Client: The target is an ArnR1-like winged helix-turn-helix domain-containing protein from Sulfolobaceae.

Target sequence: MIENRRRTKTEIIYSILRGCSEGSKKTRLMYLAKLNYSVFMKYIYKMKEMNLIELNEGKCVLTDKGKRVLELLDKYMEIYSKLNEVRMKLEELMQTES

Starting antibody Fv: VH: QVQLQESGPGLVKPSETLSLTCTVSGFSVSDEFLHWVRQAPGKGLEWLGVIVNSESVYYNTPFTSRLTISVDTSKNQFSLKLSSVTAADTAVYYCARDQGFYFDHWGQGTLVTVSS VL: EIVLTQSPDFQSVTPKEKVTITCRASQSVRKQLHWYQQKPDQSPKLLIKHASTLESGIPSRFSGSGSGTDFTLTINSLEAEDAATYYCQQSLSLPQTFGQGTKLEIK

In silico complex, binder last:
């Protein structure tokens, strides 16, 4: 059985972009991204610098570039999820029976 | 329509606990990052801390042992408690709303004097 | 912690003049630098966000510039109502910090 303990920067960015596509406020975004305040601030500043998001009246809004990145990340995460399913099945079947 | 209003005792004795409440309207305390900032008479602004939800609070380093910030979502309020106060804690205390990591709305401020 | 140092501490100014206030950060805050105006017995009021973006409702005679460690607030044609203390604030990292303030007085 594989333990997947670390999230990549890509997974964190994806969580924030998904929240912004729904117009989520900062408090919900931080919750969805599972970040502390300091780390969350740095991601938001970086993603604004990358022109992926804007904060509008306390809600996160995707830019046109942000929408395109989210579309690609949706596909990426779907493939990654299927890869993990296959990997877990292989490891389960290849476990020693002792 | 967005408003923040500080309330609490204006006079606190040394060694006791300073307790203030910020009542907000026009938004929910659960939707925003909320800060306390103070200003000693004739001095500059000093950031005290931020509450980002009922369980996540971040304090300025000198205050970590004495300061408690909490939220009451049912009353749409958040609060400050500062223990073991001295004359150095005499200040105008402000609550403020964080919008994009800057403070777009401030309460009117309340003066708390620490004196025997 | 990031220290913000404003200059000057105090300035006596004549209406219609151009006024420049500086804020220097002890390390880069990128564009995460904001300006506030505080009149006597009032709470601070946001003027400029993210170094150069004017807050809604603020007169266009106010402007901000800079990035990294050196920032400037400019009042192009001072009005009497601009007599106040001005503060810079950084939000790049905790603890958030303010400059010591710059007091402007008329005449």
């Amino acid at each position: 059985m594989i333990e997947n303990r670390r999230r990549t920067k890509t997974e964190i960015i994806y969580s924030i972009l998904r929240g912004c596509s729904e117009g989520s406020k900062k408090t919900r975004l931080m919750y969805l991204a599972k970040l502390n305040y300091s780390v969350f601030m740095k991601y938001i500043y970086k993603m604004k610098e990358m022109n992926l998001i804007e904060l509008n009246e306390g809600k996160c809004v995707l830019t046109d570039k942000g929408k395109r990145v989210l579309e690609l990340l949706d596909k990426y995460m779907e493939i990654y999820s299927k890869l993990n399913e296959v990997r877990m099945k292989l490891e389960e079947l290849m476990q020693t029976e002792s | 329509q967005v408003q923040l209003q500080e309330s609490g005792p204006g006079l606190v004795k040394p060694s006791e606990t300073l307790s203030l409440t910020c009542t907000v309207s026009g938004f929910s305390v659960s939707d925003e990052f909320l800060h306390w900032v103070r200003q000693a008479p004739g001095k500059g602004l000093e950031w005290l801390g931020v509450i980002v939800n009922s369980e996540s609070v971040y304090y300025n380093t000198p205050f970590t042992s004495r300061l408690t910030i909490s939220v009451d979502t049912s009353k749409n309020q958040f609060s400050l408690k500062l223990s073991s106060v001295t004359a150095a804690d005499t200040a105008v205390y402000y609550c403020a709303r964080d919008q994009g990591f800057y403070f777009d709305h401030w309460g009117q401020g309340t003066l708390v004097t620490v004196s025997s | 912690e990031i220290v913000l140092t404003q200059s000057p501490d105090f300035q006596s100014v004549t209406p219609k003049e151009k006024v420049t206030i500086t804020c220097r950060a002890s390390q880069s805050v990128r564009k995460q630098l904001h300006w506030y105006q505080q009149k006597p017995d009032q709470s601070p009021k946001l003027l400029i966000k993210h170094a150069s973006t004017l807050e809604s409702g603020i007169p266009s005679r106010f402007s901000g510039s800079g990035s990294g460690t050196d920032f400037t607030l400019t009042i192009n044609s001072l009005e009497a109502e601009d007599a106040a203390t001005y503060y810079c604030q950084q939000s790049l990292s905790l603890p958030q910090t303010f400059g010591q303030g710059t007091k402007l007085e008329i005449k």

Consultant: However plausible they sound, the structures and binding effects here are computed, not measured.

Client: Numbering each chain sequentially, the first round puts methionine in place of heavy His35 and phenylalanine in place of heavy Tyr58. What happens?

Consultant: The pair is predicted to weaken binding greatly. Heavy His35 grazes target Tyr37, while heavy Tyr58 rests against target Asn36 and Tyr37 and hydrogen-bonds to the latter's backbone. Phenylalanine lacks the hydroxyl for that bond, but the variant cannot be placed reliably, so neither mutation can be singled out.

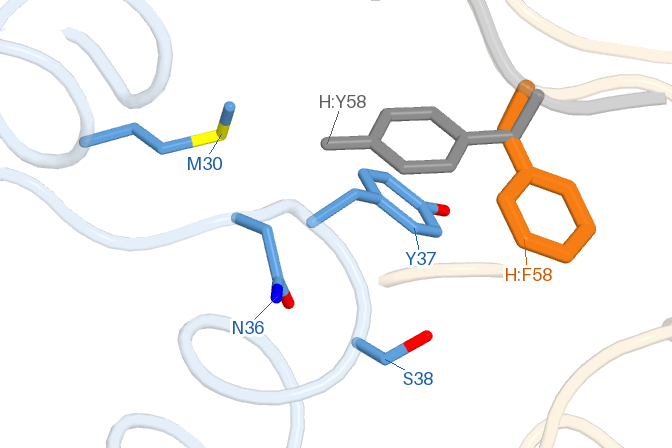
Phenylalanine in place of heavy Tyr58, overlaid on the earlier pose near target Met30, Asn36, Tyr37 and Ser38, with the old side chain gray, the new orange and the target blue. These views use one predicted model apiece and draw its polar contacts as dashes; a bond that most other predictions lack is treated as absent in the text.

Client: What about isoleucine in place of heavy Val52, with aspartate in place of light Ser91?

Consultant: A large predicted loss. Heavy Val52 touches target Met30 and Tyr37, and light Ser91 hydrogen-bonds to target Tyr45 through both backbone and side chain. Extra bulk or a new charge might disturb these contacts, though there is no dependable structure to check.

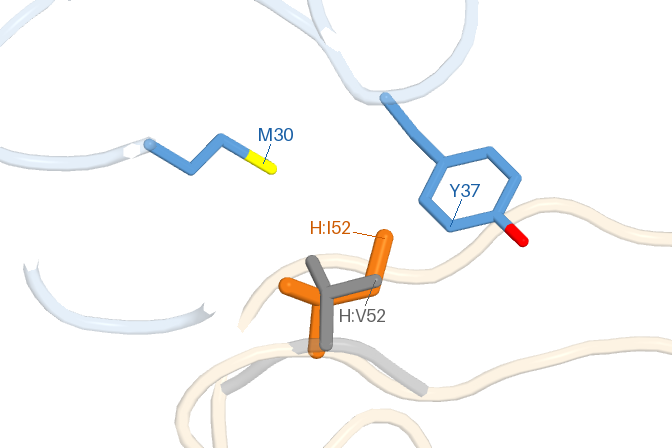
Isoleucine in place of heavy Val52, overlaid on the earlier pose beside target Met30 and Tyr37.

Client: And asparagine in place of heavy Ser30?

Consultant: Predicted binding is essentially unchanged, so the starting design remains the incumbent. Both residues hydrogen-bond to target Thr27 through their backbone, which probably makes the side chain less important.

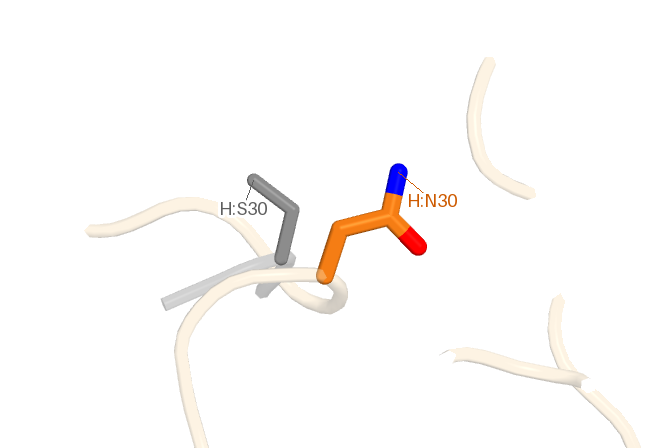
Asparagine in place of heavy Ser30, with no target residue near enough to draw.

Client: Next is leucine in place of heavy Tyr58 and tryptophan in place of heavy Asp98.

Consultant: Together they are expected to hurt badly. Heavy Asp98 hydrogen-bonds to target Tyr37 and, through its backbone, to target Lys26. A bulky indole may not fit that polar site, but the variant's placement is uncertain and the leucine could also contribute.

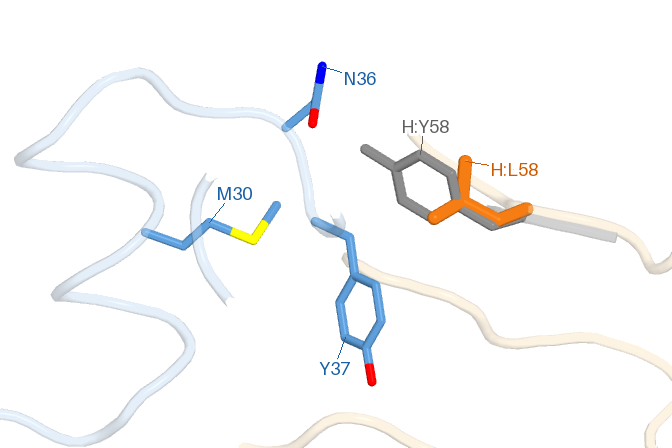
Leucine in place of heavy Tyr58, overlaid on the earlier pose near target Met30, Asn36 and Tyr37.

Client: How about leucine in place of heavy Gln99 and phenylalanine in place of light Gln96?

Consultant: The modelled interface improves, and both mutations carry forward. Heavy Gln99 only skims target Lys26, Glu57 and Gly58; leucine settles against the last two and makes a backbone hydrogen bond to the lysine. Light Phe96 trades glutamine's hydrogen bond to target Tyr37 for packing against that ring and target Met41. Heavy Tyr58 meanwhile loses contact with target Asn36. Fuller nonpolar packing plausibly outweighs the losses, though the credit belongs to the pair.

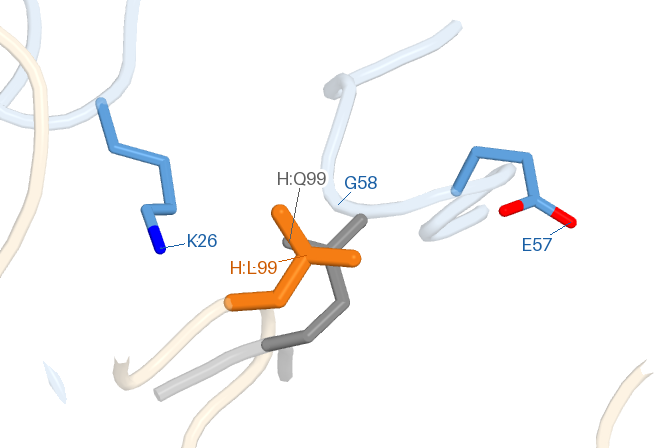
Leucine in place of heavy Gln99, with target Lys26, Glu57 and Gly58.

Client: What does tyrosine in place of light His50 do?

Consultant: It makes no appreciable predicted difference and is not kept. Tyrosine leans against target Lys48, which histidine hardly reaches, so an added contact need not mean a better design.

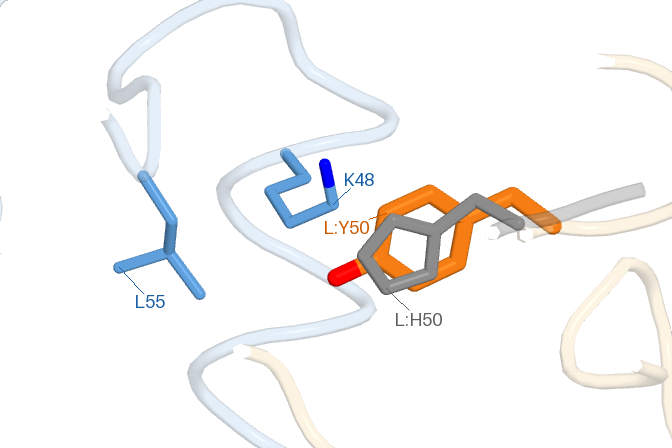
Tyrosine in place of light His50, with target Lys48 and Leu55.

Client: Then serine in place of heavy Phe33 and arginine in place of heavy Tyr58?

Consultant: This round is predicted to diminish binding sharply. Heavy Phe33 nestles among target Lys26, Thr27, Met30, Tyr37 and Phe40. Little serine would probably leave a cavity, but no trustworthy pose emerges, and the arginine's share is unknown.

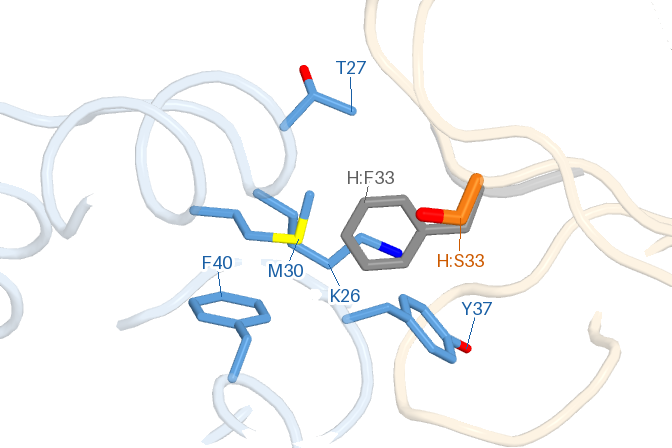
Serine in place of heavy Phe33, overlaid on the earlier pose among target Lys26, Thr27, Met30, Tyr37 and Phe40.

Client: And asparagine in place of heavy Ser56?

Consultant: A predicted gain, making this the incumbent. Serine at this CDR-H2 position has no consistent partner, whereas asparagine reaches target Met30. Heavy Val52 also gains contact with target Thr27. The slightly longer side chain seems to help the loop cover this part of the helix.

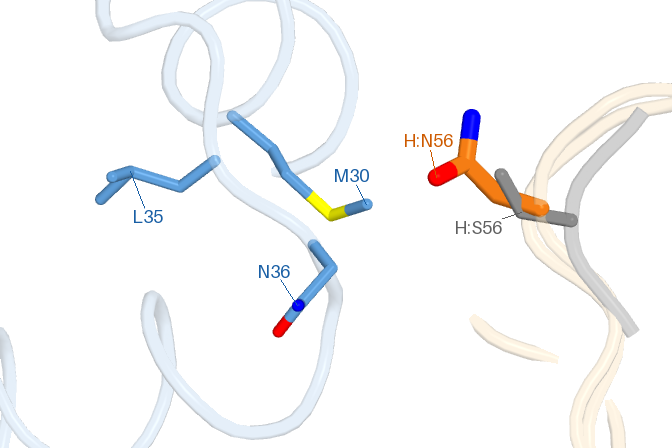
Asparagine in place of heavy Ser56, with target Met30, Leu35 and Asn36.

Client: At the same position, what about leucine in place of heavy Asn56?

Consultant: The modelled interface deteriorates markedly, so asparagine stays. Leucine only brushes target Met30. Heavy Ser30 and Val52 lose their contacts with target Thr27, as does heavy Val50 with target Tyr37. New links from heavy Asp31 and Asn53 to target Thr27, and a salt bridge from heavy Asp98 to target Lys26, do not compensate. Leucine might seem a natural partner for methionine, but here it appears to shift the surrounding fit.

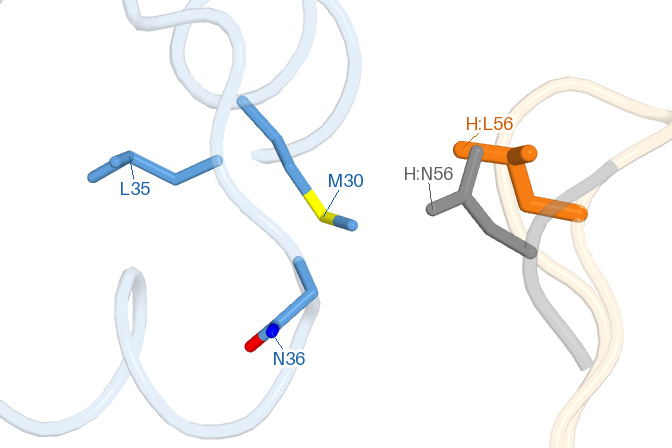
Leucine in place of heavy Asn56, with target Met30, Leu35 and Asn36.

Client: The next round has methionine in place of heavy Phe33 and isoleucine in place of heavy His35.

Consultant: These are predicted to weaken binding severely. The incumbent's phenylalanine spans a patch that includes target Met30, Tyr37 and Phe40, while the histidine just reaches target Tyr37. Flexible methionine may be a poor substitute for a flat ring, but with paired mutations and no reliable placement, that remains a guess.

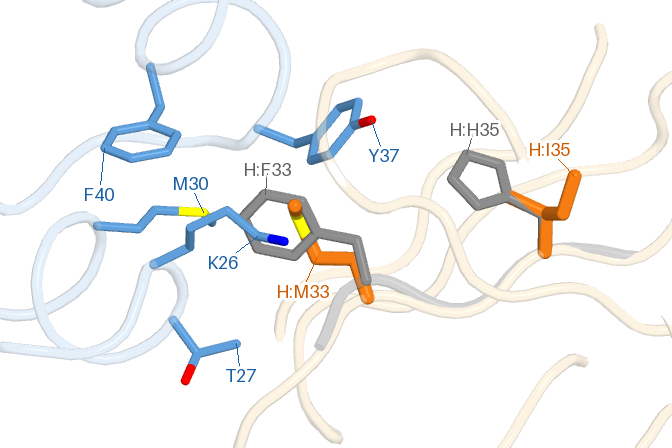
Methionine in place of heavy Phe33 and isoleucine in place of heavy His35, overlaid on the earlier pose among target Lys26, Thr27, Met30, Tyr37 and Phe40.

Client: What about glutamine in place of heavy Asp31?

Consultant: It is expected to hurt. Aspartate lies against target Lys25; glutamine instead makes a backbone hydrogen bond to target Thr27, which heavy Val52 no longer touches. Heavy Glu32 gains a salt bridge to target Lys25, and heavy Asp98 and Phe101 gain contacts with target Lys26. Removing a negative charge beside these lysines may cost more than the rearrangement returns.

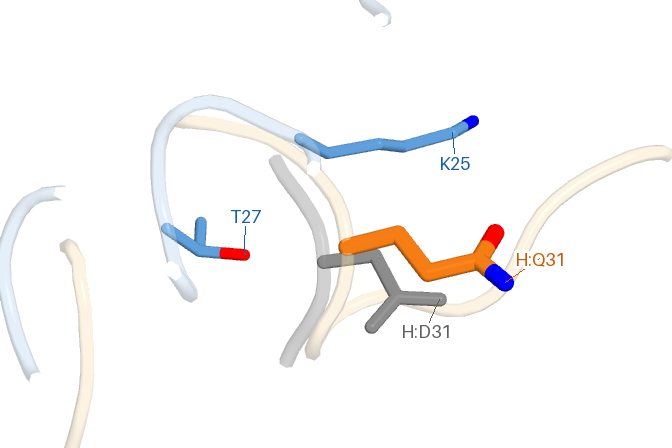
Glutamine in place of heavy Asp31, with target Lys25 and Thr27.

Client: And aspartate in place of heavy Glu32, with tyrosine in place of light Gln32?

Consultant: Predicted binding holds about level, and the incumbent stays. The shorter acid preserves the salt bridge to target Lys26. The tyrosine sits against target Tyr45, as glutamine does, and adds a hydrogen bond to target Glu49. The mutations could each be neutral or could offset one another.

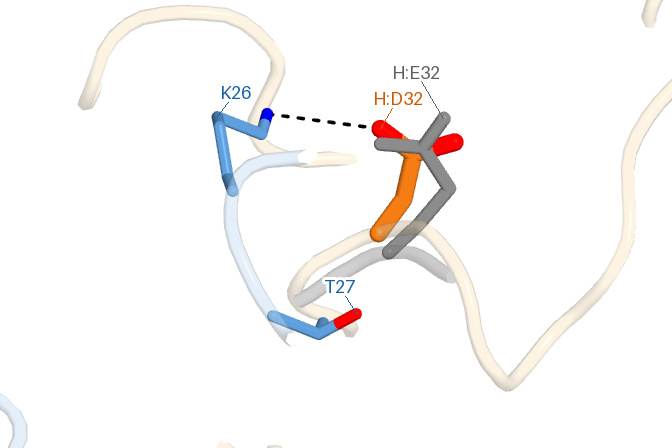
Aspartate in place of heavy Glu32, with target Lys26 and Thr27.

Client: How does leucine in place of light Arg30 fare?

Consultant: It brings a predicted loss. This CDR-L1 arginine forms a salt bridge with target Glu49, while leucine finds no lasting contact. Losing the charge pair is the likely cause.

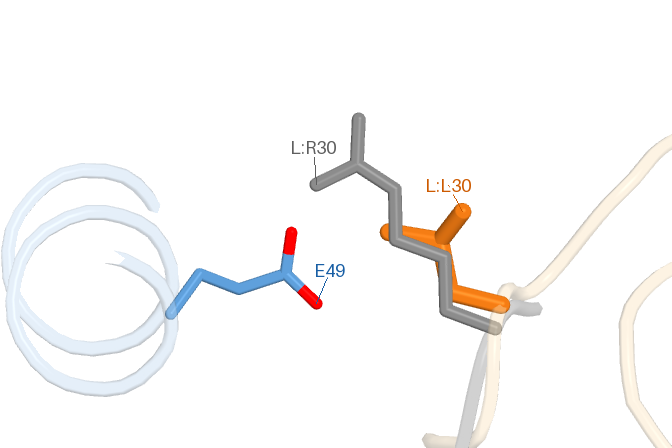
Leucine in place of light Arg30, with target Glu49.

Client: What about arginine in place of heavy Asp31?

Consultant: That is predicted to diminish binding greatly. Contact with target Lys25 again gives way to a backbone hydrogen bond to target Thr27, and now both heavy Ser30 and Val52 lose that threonine. Heavy Glu32 picks up target Lys25, and heavy Phe101 target Lys26. Since reversing the charge fares worse than removing it, repulsion from the lysines is a reasonable inference.

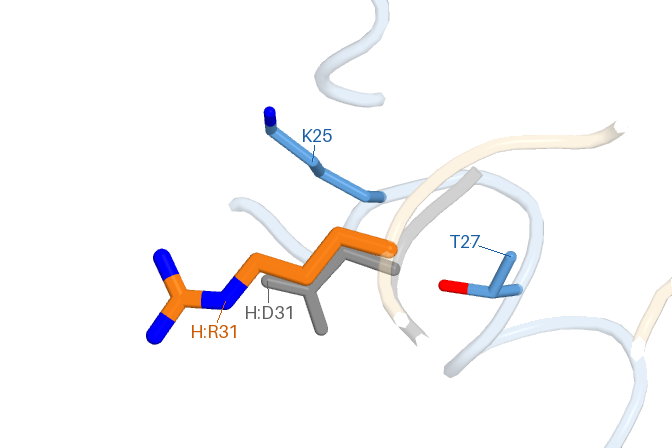
Arginine in place of heavy Asp31, with target Lys25 and Thr27.

Client: And aspartate in place of light Ser91, this time alone?

Consultant: A steep predicted loss. The hydrogen bonds to target Tyr45 survive, so the local contacts do not explain it. Elsewhere, heavy Phe101 loses target Phe40 and heavy Val52 loses target Thr27, while heavy Glu32 gains target Lys25 and light Leu94 gains target Ser38. Burying a charge may be the cost, which would also fit the earlier round containing this mutation.

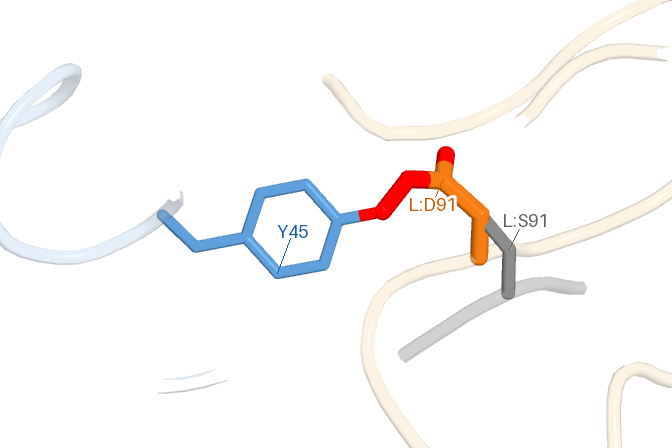
Aspartate in place of light Ser91, with target Tyr45.

Client: What happens with tyrosine in place of heavy Phe101?

Consultant: The modelled interface deteriorates. This CDR-H3 phenylalanine fits against target Tyr37, Phe40, Met41, Ile44 and Tyr45, and tyrosine loses Phe40 and Ile44 from that set. Its hydroxyl probably keeps the ring from seating fully on so nonpolar a surface.

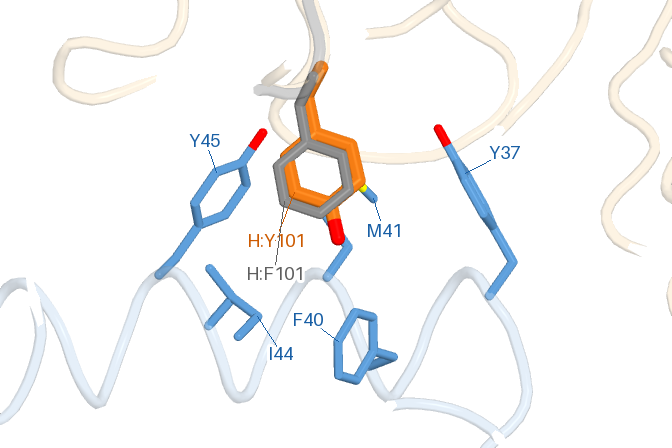
Tyrosine in place of heavy Phe101, with target Tyr37, Phe40, Met41, Ile44 and Tyr45.

Client: And glutamate in place of heavy Tyr58?

Consultant: It is predicted to strengthen binding and is kept. In the incumbent, tyrosine touches target Asn36 and Tyr37 and hydrogen-bonds to the latter's backbone. Glutamate only skirts those residues and target Ser38, which light Leu94 now contacts. That hardly explains the gain, but it cautions against blaming the earlier paired losses on removal of this tyrosine.

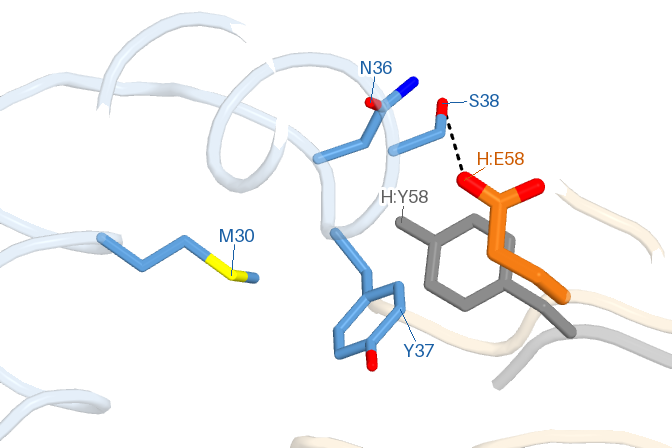
Glutamate in place of heavy Tyr58, with target Met30, Asn36, Tyr37 and Ser38.

Client: What about tryptophan in place of heavy Glu32 and valine in place of heavy Phe101?

Consultant: The combination is expected to hurt a great deal. Tryptophan gives up the salt bridge to target Lys26 and merely grazes target Thr27. Valine retains only target Met41 and Tyr45 from the phenylalanine's patch. Heavy Asp98 and light Ser91 lose their backbone hydrogen bonds and heavy Leu99 loses target Glu57, although light His50 gains target Tyr45. Lost charge pairing and thinner packing could both contribute.

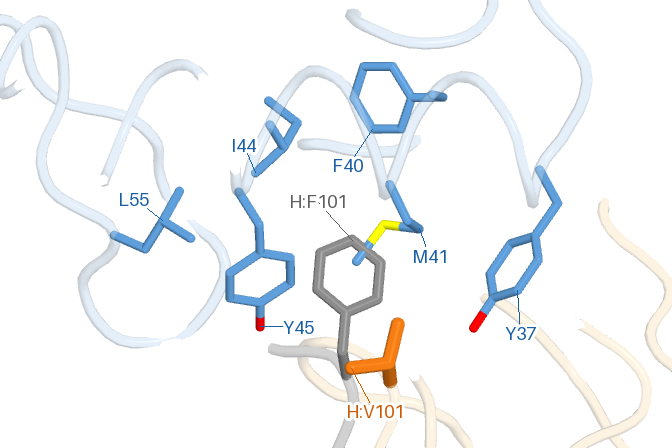
Valine in place of heavy Phe101, with target Tyr37, Phe40, Met41, Ile44, Tyr45 and Leu55.

Client: Which design comes out best overall?

Consultant: The one carrying heavy Asn56, Glu58 and Leu99 with light Phe96, a large predicted gain over the start.

Its sequence: VH: QVQLQESGPGLVKPSETLSLTCTVSGFSVSDEFLHWVRQAPGKGLEWLGVIVNSENVEYNTPFTSRLTISVDTSKNQFSLKLSSVTAADTAVYYCARDLGFYFDHWGQGTLVTVSS VL: EIVLTQSPDFQSVTPKEKVTITCRASQSVRKQLHWYQQKPDQSPKLLIKHASTLESGIPSRFSGSGSGTDFTLTINSLEAEDAATYYCQQSLSLPFTFGQGTKLEIK

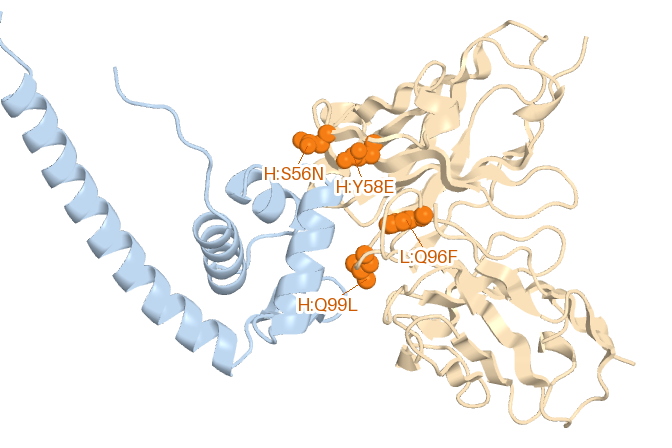
The whole final complex, with the target pale blue, the binder pale orange and side chains that differ from the start as orange spheres.

Client: So what does this target want from a binder?

Consultant: The predictions favor a nonpolar core over target Met30, Tyr37, Phe40, Met41, Ile44 and Tyr45, built around heavy Phe33 and Phe101 and supported by heavy Val50 and Val52 and light Leu94. Heavy Leu99 and light Phe96, as a pair, extend the packing. Heavy Asp98 and light Ser91 supply hydrogen bonds to the target's tyrosines.

Around that core they favor complementary charges: acids at heavy 31 and 32 for target Lys25 and Lys26, light Arg30 for target Glu49, and light Lys49 for target Glu57. Asparagine is preferred at heavy 56 and glutamate at heavy 58, the latter for unclear reasons.

They argue against removing or reversing the charge at heavy 31, leucine at light 30 or heavy 56, aspartate at light 91, and a hydroxyl on heavy Phe101. Giving up either central phenylalanine ring also looks costly, though that evidence comes only from paired mutations.